A methionine on a loop of the thiamine biosynthesis protein ThiS marked one edge of the binding site, beside a patch of alanines and valines on the target's strands. All structures and outcomes described here were computed, so each change in binding is a prediction rather than a measurement.

Target sequence: MEVSLNGESITLSNESLREALCEIGYDPEQQGIAVAINMSVVPRSEWSETNICNGDRIDIVGGKQGG

Starting minibinder sequence: SKLTKEELIEEFLRLMLRIFLAVLEKAEAKGDEKKAEEVTEEYKKARRKAKKVLRNANEKKLEKLEKIVKKTAKAGGENAEEFIEAMKKFLKED

Computed backbone of the complex, before any changes:
Amino acid sequence: MEVSLNGESITLSNESLREALCEIGYDPEQQGIAVAINMSVVPRSEWSETNICNGDRIDIVGGKQGG
Amino acid sequence: SKLTKEELIEEFLRLMLRIFLAVLEKAEAKGDEKKAEEVTEEYKKARRKAKKVLRNANEKKLEKLEKIVKKTAKAGGENAEEFIEAMKKFLKED
């Protein structure tokens, strides 16, 4: 499926936000990551229950897992 | 450089989101769960109020909005506190 990540189009294989974060290169267990889908903040407690749909806008602020 | 009303509102909402996410990210980096919840709730309230205010905004209100958006874009988002203060003042004025 295709989504917007911070204004850039990308392709994701995973429907789960938590799994999609891993696919992008984030560690969902790491502190210091803030996520929003379609202009709504998604709290960390909701990441595993949140699904991504084709055409969604995802905004992420935070450092990816080093190296 | 000419934005429609909808494009201007979208840019403002996007800037607001990015700035609140940056504040949220810093709270998350410190492990400050209480602050993170406060920032999240502040954003939800600000977004709801912004949508209400902007739905019926007249041209004079939109001109003020454009100035805020352009000033924030020119600064590259460095002045989060300044943007939040200007945003709150803008949303209070009818």
């Amino acid at each position: 499926m295709e989504v917007s990540l911070n204004g850039e189009s990308i392709t994701l294989s995973n429907e789960s936000l938590r799994e999609a974060l891993c696919e992008i290169g984030y560690d969902p267990e790491q502190q210091g990551i803030a996520v929003a889908i379609n202009m709504s903040v998604v709290p960390r407690s909701e990441w595993s229950e949140t699904n991504i749909c084709n055409g969604d806008r995802i905004d992420i602020v935070g450092g990816k897992q080093g190296g | 450089s000419k934005l429609t009303k909808e494009e201007l509102i979208e840019e403002f909402l996007r800037l607001m989101l990015r700035i609140f996410l940056a504040v949220l990210e810093k709270a998350e980096a410190k492990g400050d769960e209480k602050k993170a919840e406060e920032v999240t709730e502040e954003y939800k309230k600000a977004r709801r109020k912004a949508k209400k205010v902007l739905r019926n905004a007249n041209e004079k209100k939109l001109e003020k909005l454009e100035k805020i958006v352009k000033k924030t874009a020119k600064a590259g988002g460095e002045n989060a506190e300044e943007f939040i203060e200007a945003m709150k003042k803008f949303l209070k004025e009818d």

The 94-residue binder laid its first helix across this patch, with Leu17, Leu21, Leu24 and Glu25 resting on the target. On the same helix, Glu10, Arg18 and Glu28 formed salt bridges with target Arg57, Asp59 and Arg44, respectively. Thr40, Tyr43 and Arg47 of the second helix covered target Met39 and Val41. Each mutant was made from, and compared with, the best design so far, termed the baseline.

## Mutant 1: Leu21 to Ile

The main effect of Leu21 to Ile was to weaken the predicted interaction greatly. Binder Leu21 had sat at the centre of the interface, against target Ala34, Ala36, Asp59 and Val61, whereas the mutant could not be placed reliably. Isoleucine matches leucine in size but branches nearer the backbone, suggesting that shape mattered here. Leucine was retained.

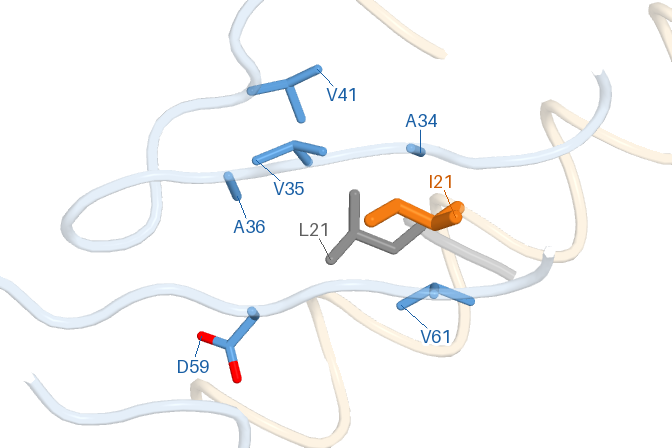
Binder Leu21 (gray) to Ile (orange), with target residues including Ala34, Ala36, Asp59 and Val61 in blue. These views use one predicted model apiece and draw its polar contacts as dashes; some don't hold up in repeat predictions, and the text doesn't count them.

## Mutant 2: Leu24 to Met

Leu24 to Met yielded a binder predicted to grip the target less firmly than the baseline. The leucine had rested on target Ala34, and the methionine met target Val41 instead. A more flexible chain may have cost more to hold in place, and the edit was dropped.

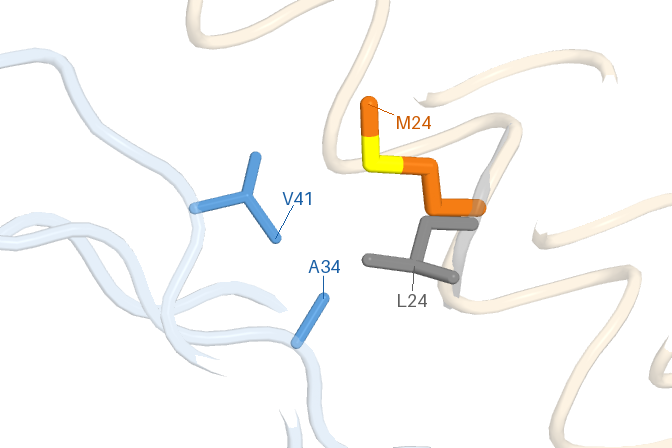
Binder Leu24 to Met, with target Ala34 and Val41.

## Mutant 3: Leu21 to Gln

The Leu21 to Gln mutant looked like a large step backward in predicted binding. No dependable arrangement of the complex emerged. A polar amide was probably a poor substitute for leucine against the nonpolar side chains of target Ala34, Ala36 and Val61, which offer no hydrogen bonds. The baseline stood.

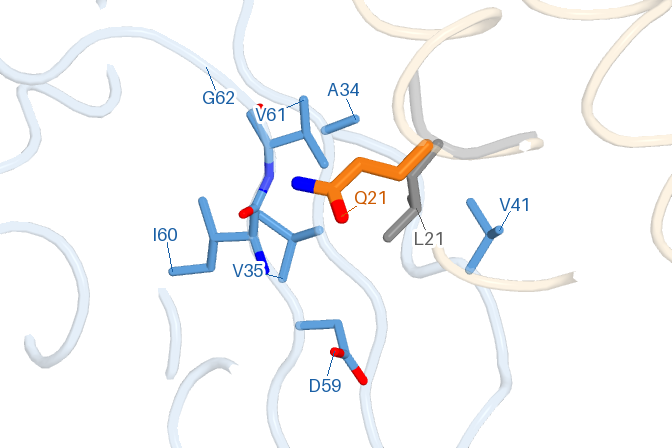
Binder Leu21 to Gln, laid onto the earlier design's pose, with target residues including Ala34, Asp59 and Val61.

## Mutant 4: Ala29 to Ser

Ala29 to Ser left the predicted interaction essentially alone. At this first-helix position, both residues only grazed target Gln31 and Gly32, so the added hydroxyl apparently found nothing useful to do. Alanine was kept.

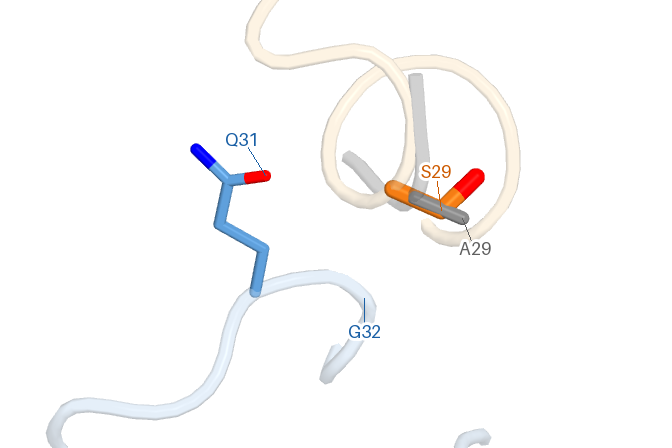
Binder Ala29 to Ser, with target Gln31 and Gly32.

## Mutant 5: Leu21 to Val

Leu21 to Val gave a binder expected to hold the target far less firmly, and was discarded. Its position on the target was uncertain. Valine is hydrophobic but shorter than leucine, and it may have been unable to span the strand surface from target Ala34 to Asp59.

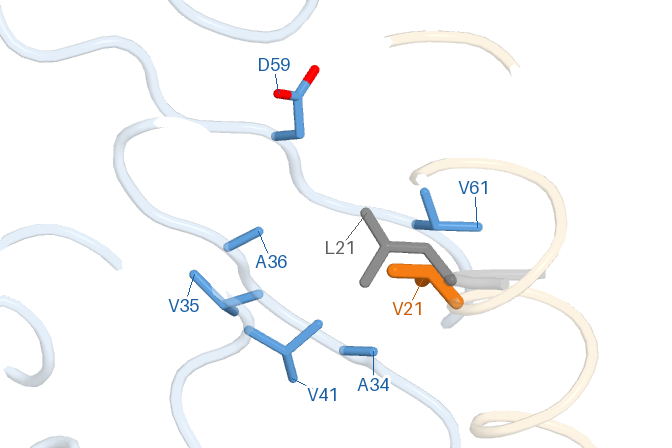
Binder Leu21 to Val, with target residues including Ala34, Ala36, Asp59 and Val61.

## Mutant 6: Leu13 to Asn

The Leu13 to Asn mutant looked about level with the baseline in predicted binding and was not adopted. Both side chains barely reached target Met39 from the first helix. Tolerance of a polar replacement suggested that this leucine contributed little to the interface.

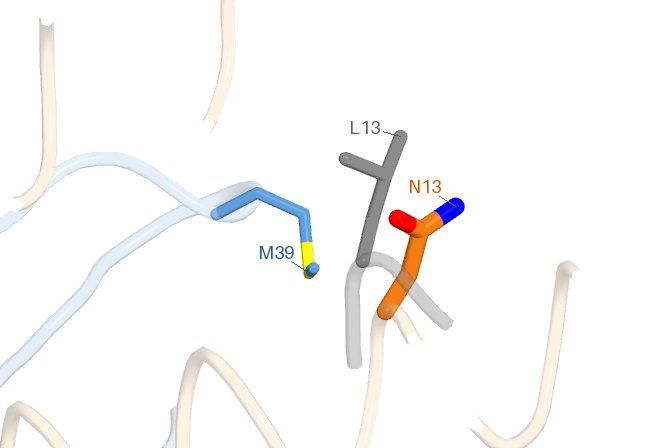
Binder Leu13 to Asn, with target Met39.

## Mutant 7: Tyr43 to Glu

The consequence of Tyr43 to Glu was a weaker predicted interaction. From the second helix, the tyrosine had hydrogen-bonded to the backbone of target Met39 and leaned on target Val41. Glutamate kept only the Val41 contact, although binder Leu21 gained one with target Val35. The lost bond plausibly explained the decline, since glutamate has neither tyrosine's reach nor its hydroxyl. Tyrosine stayed.

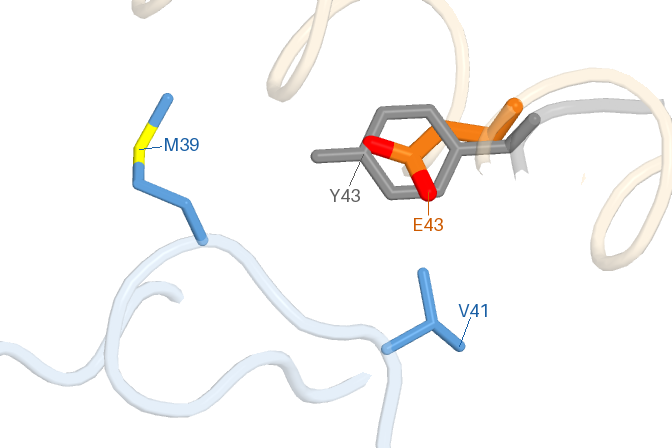
Binder Tyr43 to Glu, with target Met39 and Val41.

## Mutant 8: Leu13 to Ala

Leu13 to Ala produced a binder modelled to grip about as firmly as the baseline. Alanine, like leucine, only brushed target Met39. Elsewhere, the salt bridge from binder Arg18 to target Asp59 disappeared without evident cost, hinting that it was dispensable. The edit was not carried forward.

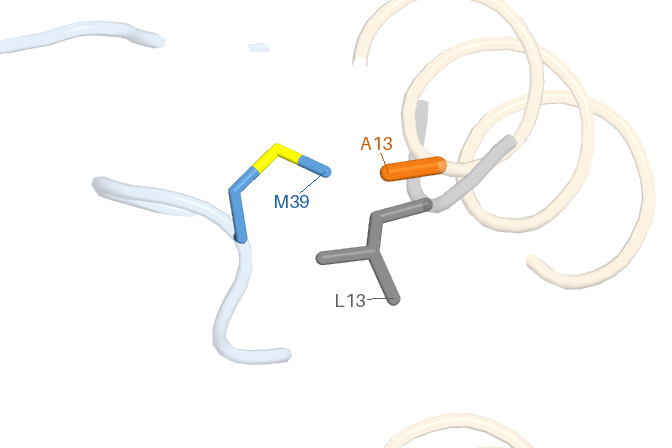
Binder Leu13 to Ala, with target Met39.

## Mutant 9: Leu21 to Ala

The Leu21 to Ala mutant appeared to be a major setback for predicted binding. It had no trustworthy placement on the target. A lone methyl group would presumably leave empty much of the space that leucine had filled among target Ala34, Ala36 and Val61. The baseline was unchanged.

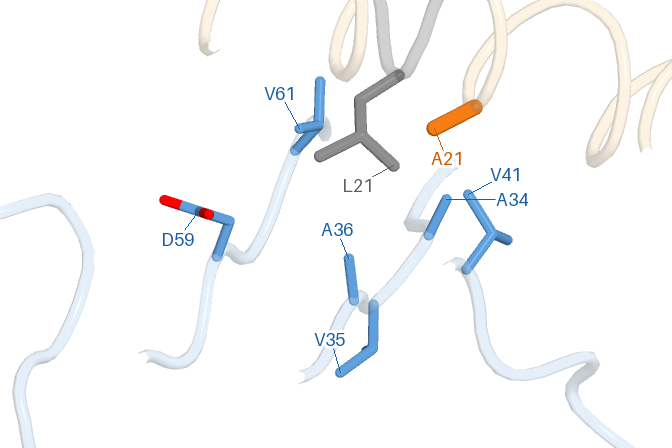
Binder Leu21 to Ala, with target residues including Ala34, Ala36 and Val61.

## Mutant 10: Leu21 to Phe

Leu21 to Phe sharply weakened the computed interaction and was set aside. The bound arrangement was again unresolved, so the cause could only be inferred: a rigid aromatic ring may have been too bulky. With smaller, larger, polar and differently branched residues all faring badly, the site seemed to require leucine's particular shape.

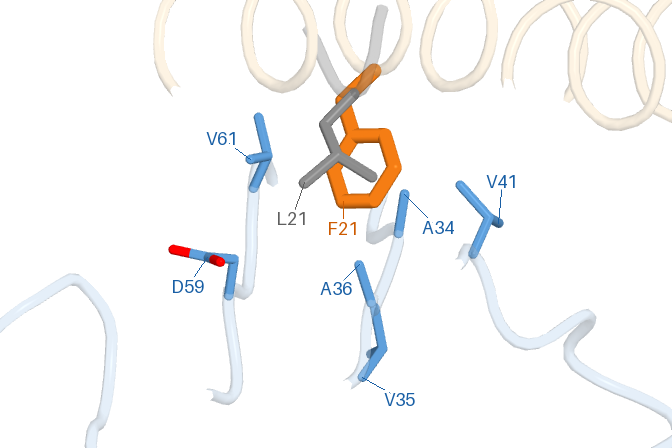
Binder Leu21 to Phe, with target residues including Ala34, Ala36, Val41 and Val61.

## Mutant 11: Leu17 to Met

Leu17 to Met yielded a binder predicted to grip far less firmly. Methionine met the same target residues as leucine, namely Ala36, Met39 and Asp59, and binder Leu21 additionally reached target Val35. These contacts did not explain the loss. Leucine was retained.

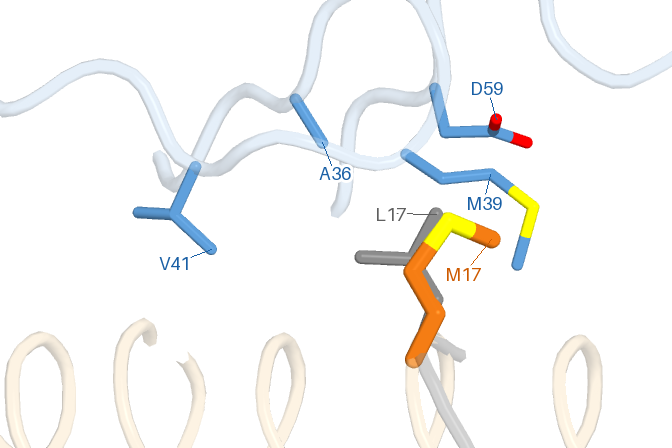
Binder Leu17 to Met, with target Ala36, Met39, Val41 and Asp59.

## Mutant 12: Glu25 to Asp

The Glu25 to Asp mutant looked much poorer in predicted binding and was dropped. One helical turn beyond binder Leu21, the glutamate had lain against target Gly32, Val61 and Gly62, while aspartate reached only Gly32. Shortening the chain probably sacrificed the packing on Val61 while leaving a charge beside a surface with nothing to balance it.

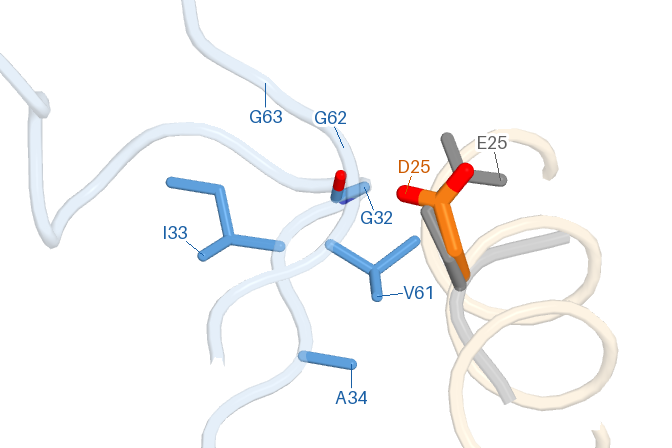
Binder Glu25 to Asp, with target residues including Gly32, Val61 and Gly62.

## Mutant 13: Glu25 to Ala

The effect of Glu25 to Ala was to strengthen the predicted interaction. Alanine kept the contact with target Val61 and gave up those with Gly32 and Gly62, while binder Arg47 came away from target Met39. A small, helix-favoring side chain may have covered Val61 without the cost of stripping water from a carboxylate. This mutant became the baseline.

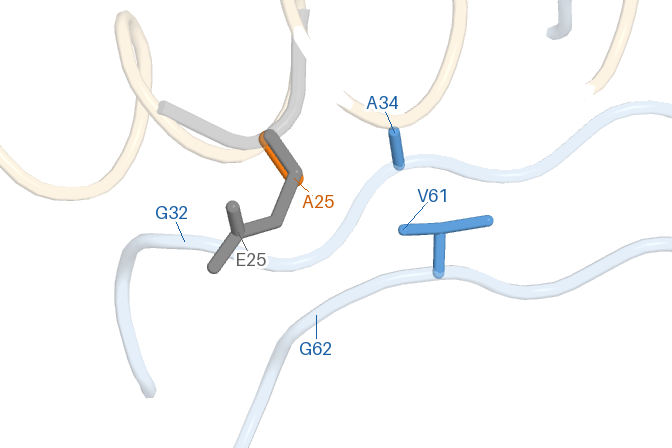
Binder Glu25 to Ala, with target Gly32, Ala34, Val61 and Gly62.

## Mutant 14: Glu28 to Asp

Glu28 to Asp gave a binder expected to hold less firmly than the Ala25 baseline. The glutamate had touched target Gly32 and paired with target Arg44. Aspartate did both, and also met target Gln31 and hydrogen-bonded to the backbone of Gly32 and Ile33.

The binder shifted, however. Its Arg18 traded the salt bridge with target Asp59 for a hydrogen bond to the Ile60 backbone, and its Phe20 and Leu21 picked up target Val41 and Val35, respectively. Binder Leu24 left target Ala34, and binder Tyr43 lost its bond to target Met39. The rearrangement may have cost more than the local bonds returned, and the edit was not kept.

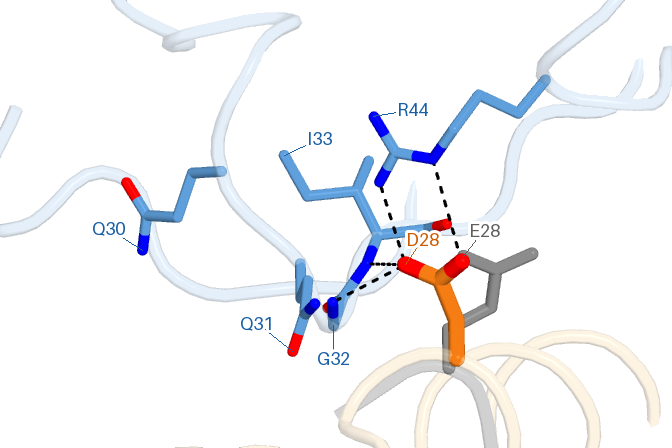
Binder Glu28 to Asp, with target Gln30, Gln31, Gly32, Ile33 and Arg44.

## Mutant 15: Ala22 to Ile

The Ala22 to Ile mutant looked like an improvement in predicted binding. On the first helix, alanine had scarcely reached target Val61, whereas isoleucine settled against it. Binder Arg47 also regained target Met39. The larger hydrophobic side chain probably buried more of the valine, and the design carrying Ile22 and Ala25 became the baseline.

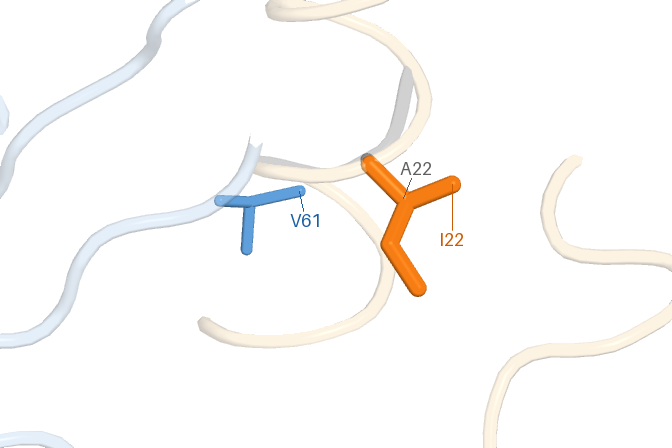
Binder Ala22 to Ile, with target Val61.

## Mutant 16: Leu17 to Val

Leu17 to Val weakened the modelled interaction. Valine stayed on target Met39 but lost Ala36 and Asp59, apparently being too short to reach the strands. New contacts from binder Leu13 to target Met39 and from binder Leu21 to target Val35 did not compensate, so the baseline stood.

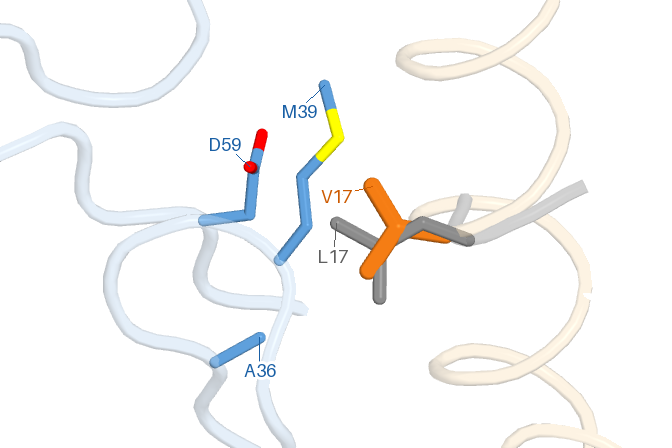
Binder Leu17 to Val, with target Ala36, Met39 and Asp59.

## Mutant 17: Ala25 to Val

Ala25 to Val produced a binder predicted to grip less firmly. Alanine had touched only target Val61, and valine added Gly32, Ile33 and Ala34. The extra contact may have amounted to crowding, and valine is also less suited to a helix. Alanine was kept.

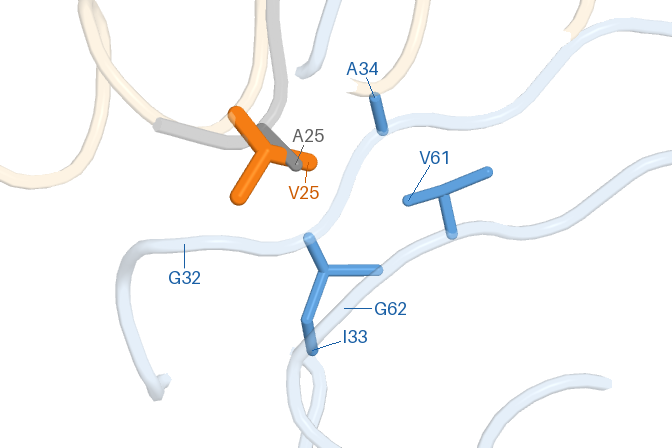
Binder Ala25 to Val, with target residues including Gly32, Ile33, Ala34 and Val61.

## Mutant 18: Glu28 to Asp

On the baseline containing Ile22, the Glu28 to Asp mutant looked like a step forward in predicted binding. Aspartate again preserved the contact with target Gly32 and the salt bridge with Arg44, adding Gln31 and hydrogen bonds to the backbone of Gly32 and Ile33. Binder Leu24 moved from target Ala34 to Val41, but the binder stayed in place and its Tyr43 kept its hydrogen bond.

Only Ile22 distinguished this design from mutant 14. Its packing on target Val61 may have steadied the helix enough for the new loop bonds to pay off. The edit entered the baseline.

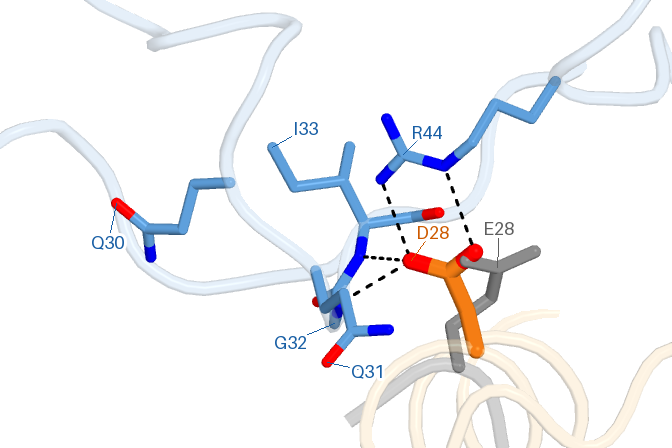
Binder Glu28 to Asp, with target residues including Gln31, Gly32, Ile33 and Arg44.

## Mutant 19: Ala25 to Met

The result of Ala25 to Met was a weaker computed interaction. Methionine extended beyond target Val61 to Gly32 and Gly62, as the original glutamate had, and binder Leu24 regained target Ala34. Because methionine is uncharged and comfortable in a helix, bulk near the target's glycines seemed the likely penalty. The edit was dropped.

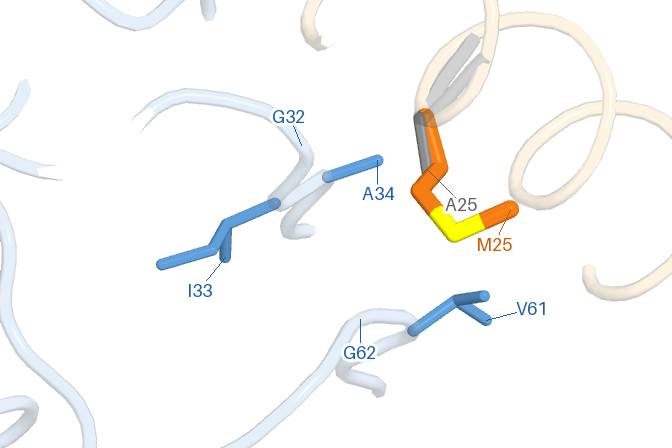
Binder Ala25 to Met, with target residues including Gly32, Val61 and Gly62.

## Final design and target preferences

The best design was mutant 18, which combined Glu25 to Ala, Ala22 to Ile and Glu28 to Asp. Its predicted binding was far better than that of the starting design, and its interface was modelled with confidence.

Final sequence: SKLTKEELIEEFLRLMLRIFLIVLAKADAKGDEKKAEEVTEEYKKARRKAKKVLRNANEKKLEKLEKIVKKTAKAGGENAEEFIEAMKKFLKED

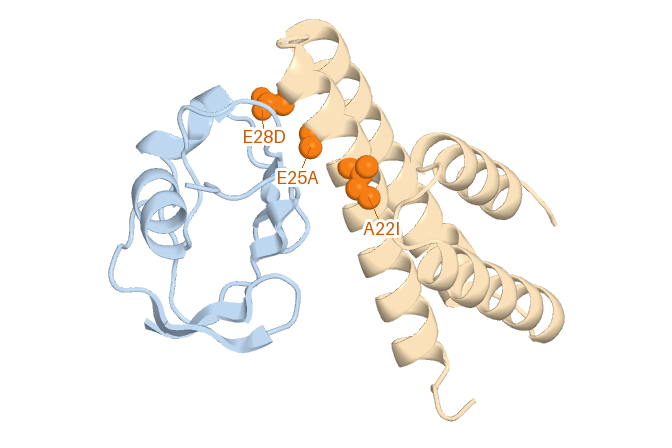
The final complex, with the target in pale blue, the binder in pale orange and the side chains that differ from the start as orange spheres.

The predictions favored leucines at binder positions 17 and 21, together covering target Ala34, Ala36, Met39, Asp59 and Val61. Every replacement tried at either position fared worse, even the conservative ones. Around this core, they favored leucine over methionine at 24, and a hydrophobic isoleucine at 22 alongside a small alanine at 25, both against target Val61.

At the edges, the predictions favored side chains that hydrogen-bonded to the target's loop backbone: tyrosine at binder position 43 for Met39, and aspartate at 28 for Gly32 and Ile33, with a salt bridge to Arg44. The aspartate helped only when binder Ile22 was present. Binder positions 13 and 29 were indifferent to the edits tried. The changes to avoid, by these predictions, were reshaping the central leucines, placing charge or bulk at 25, and gaining local contacts at the price of shifting the rest of the interface.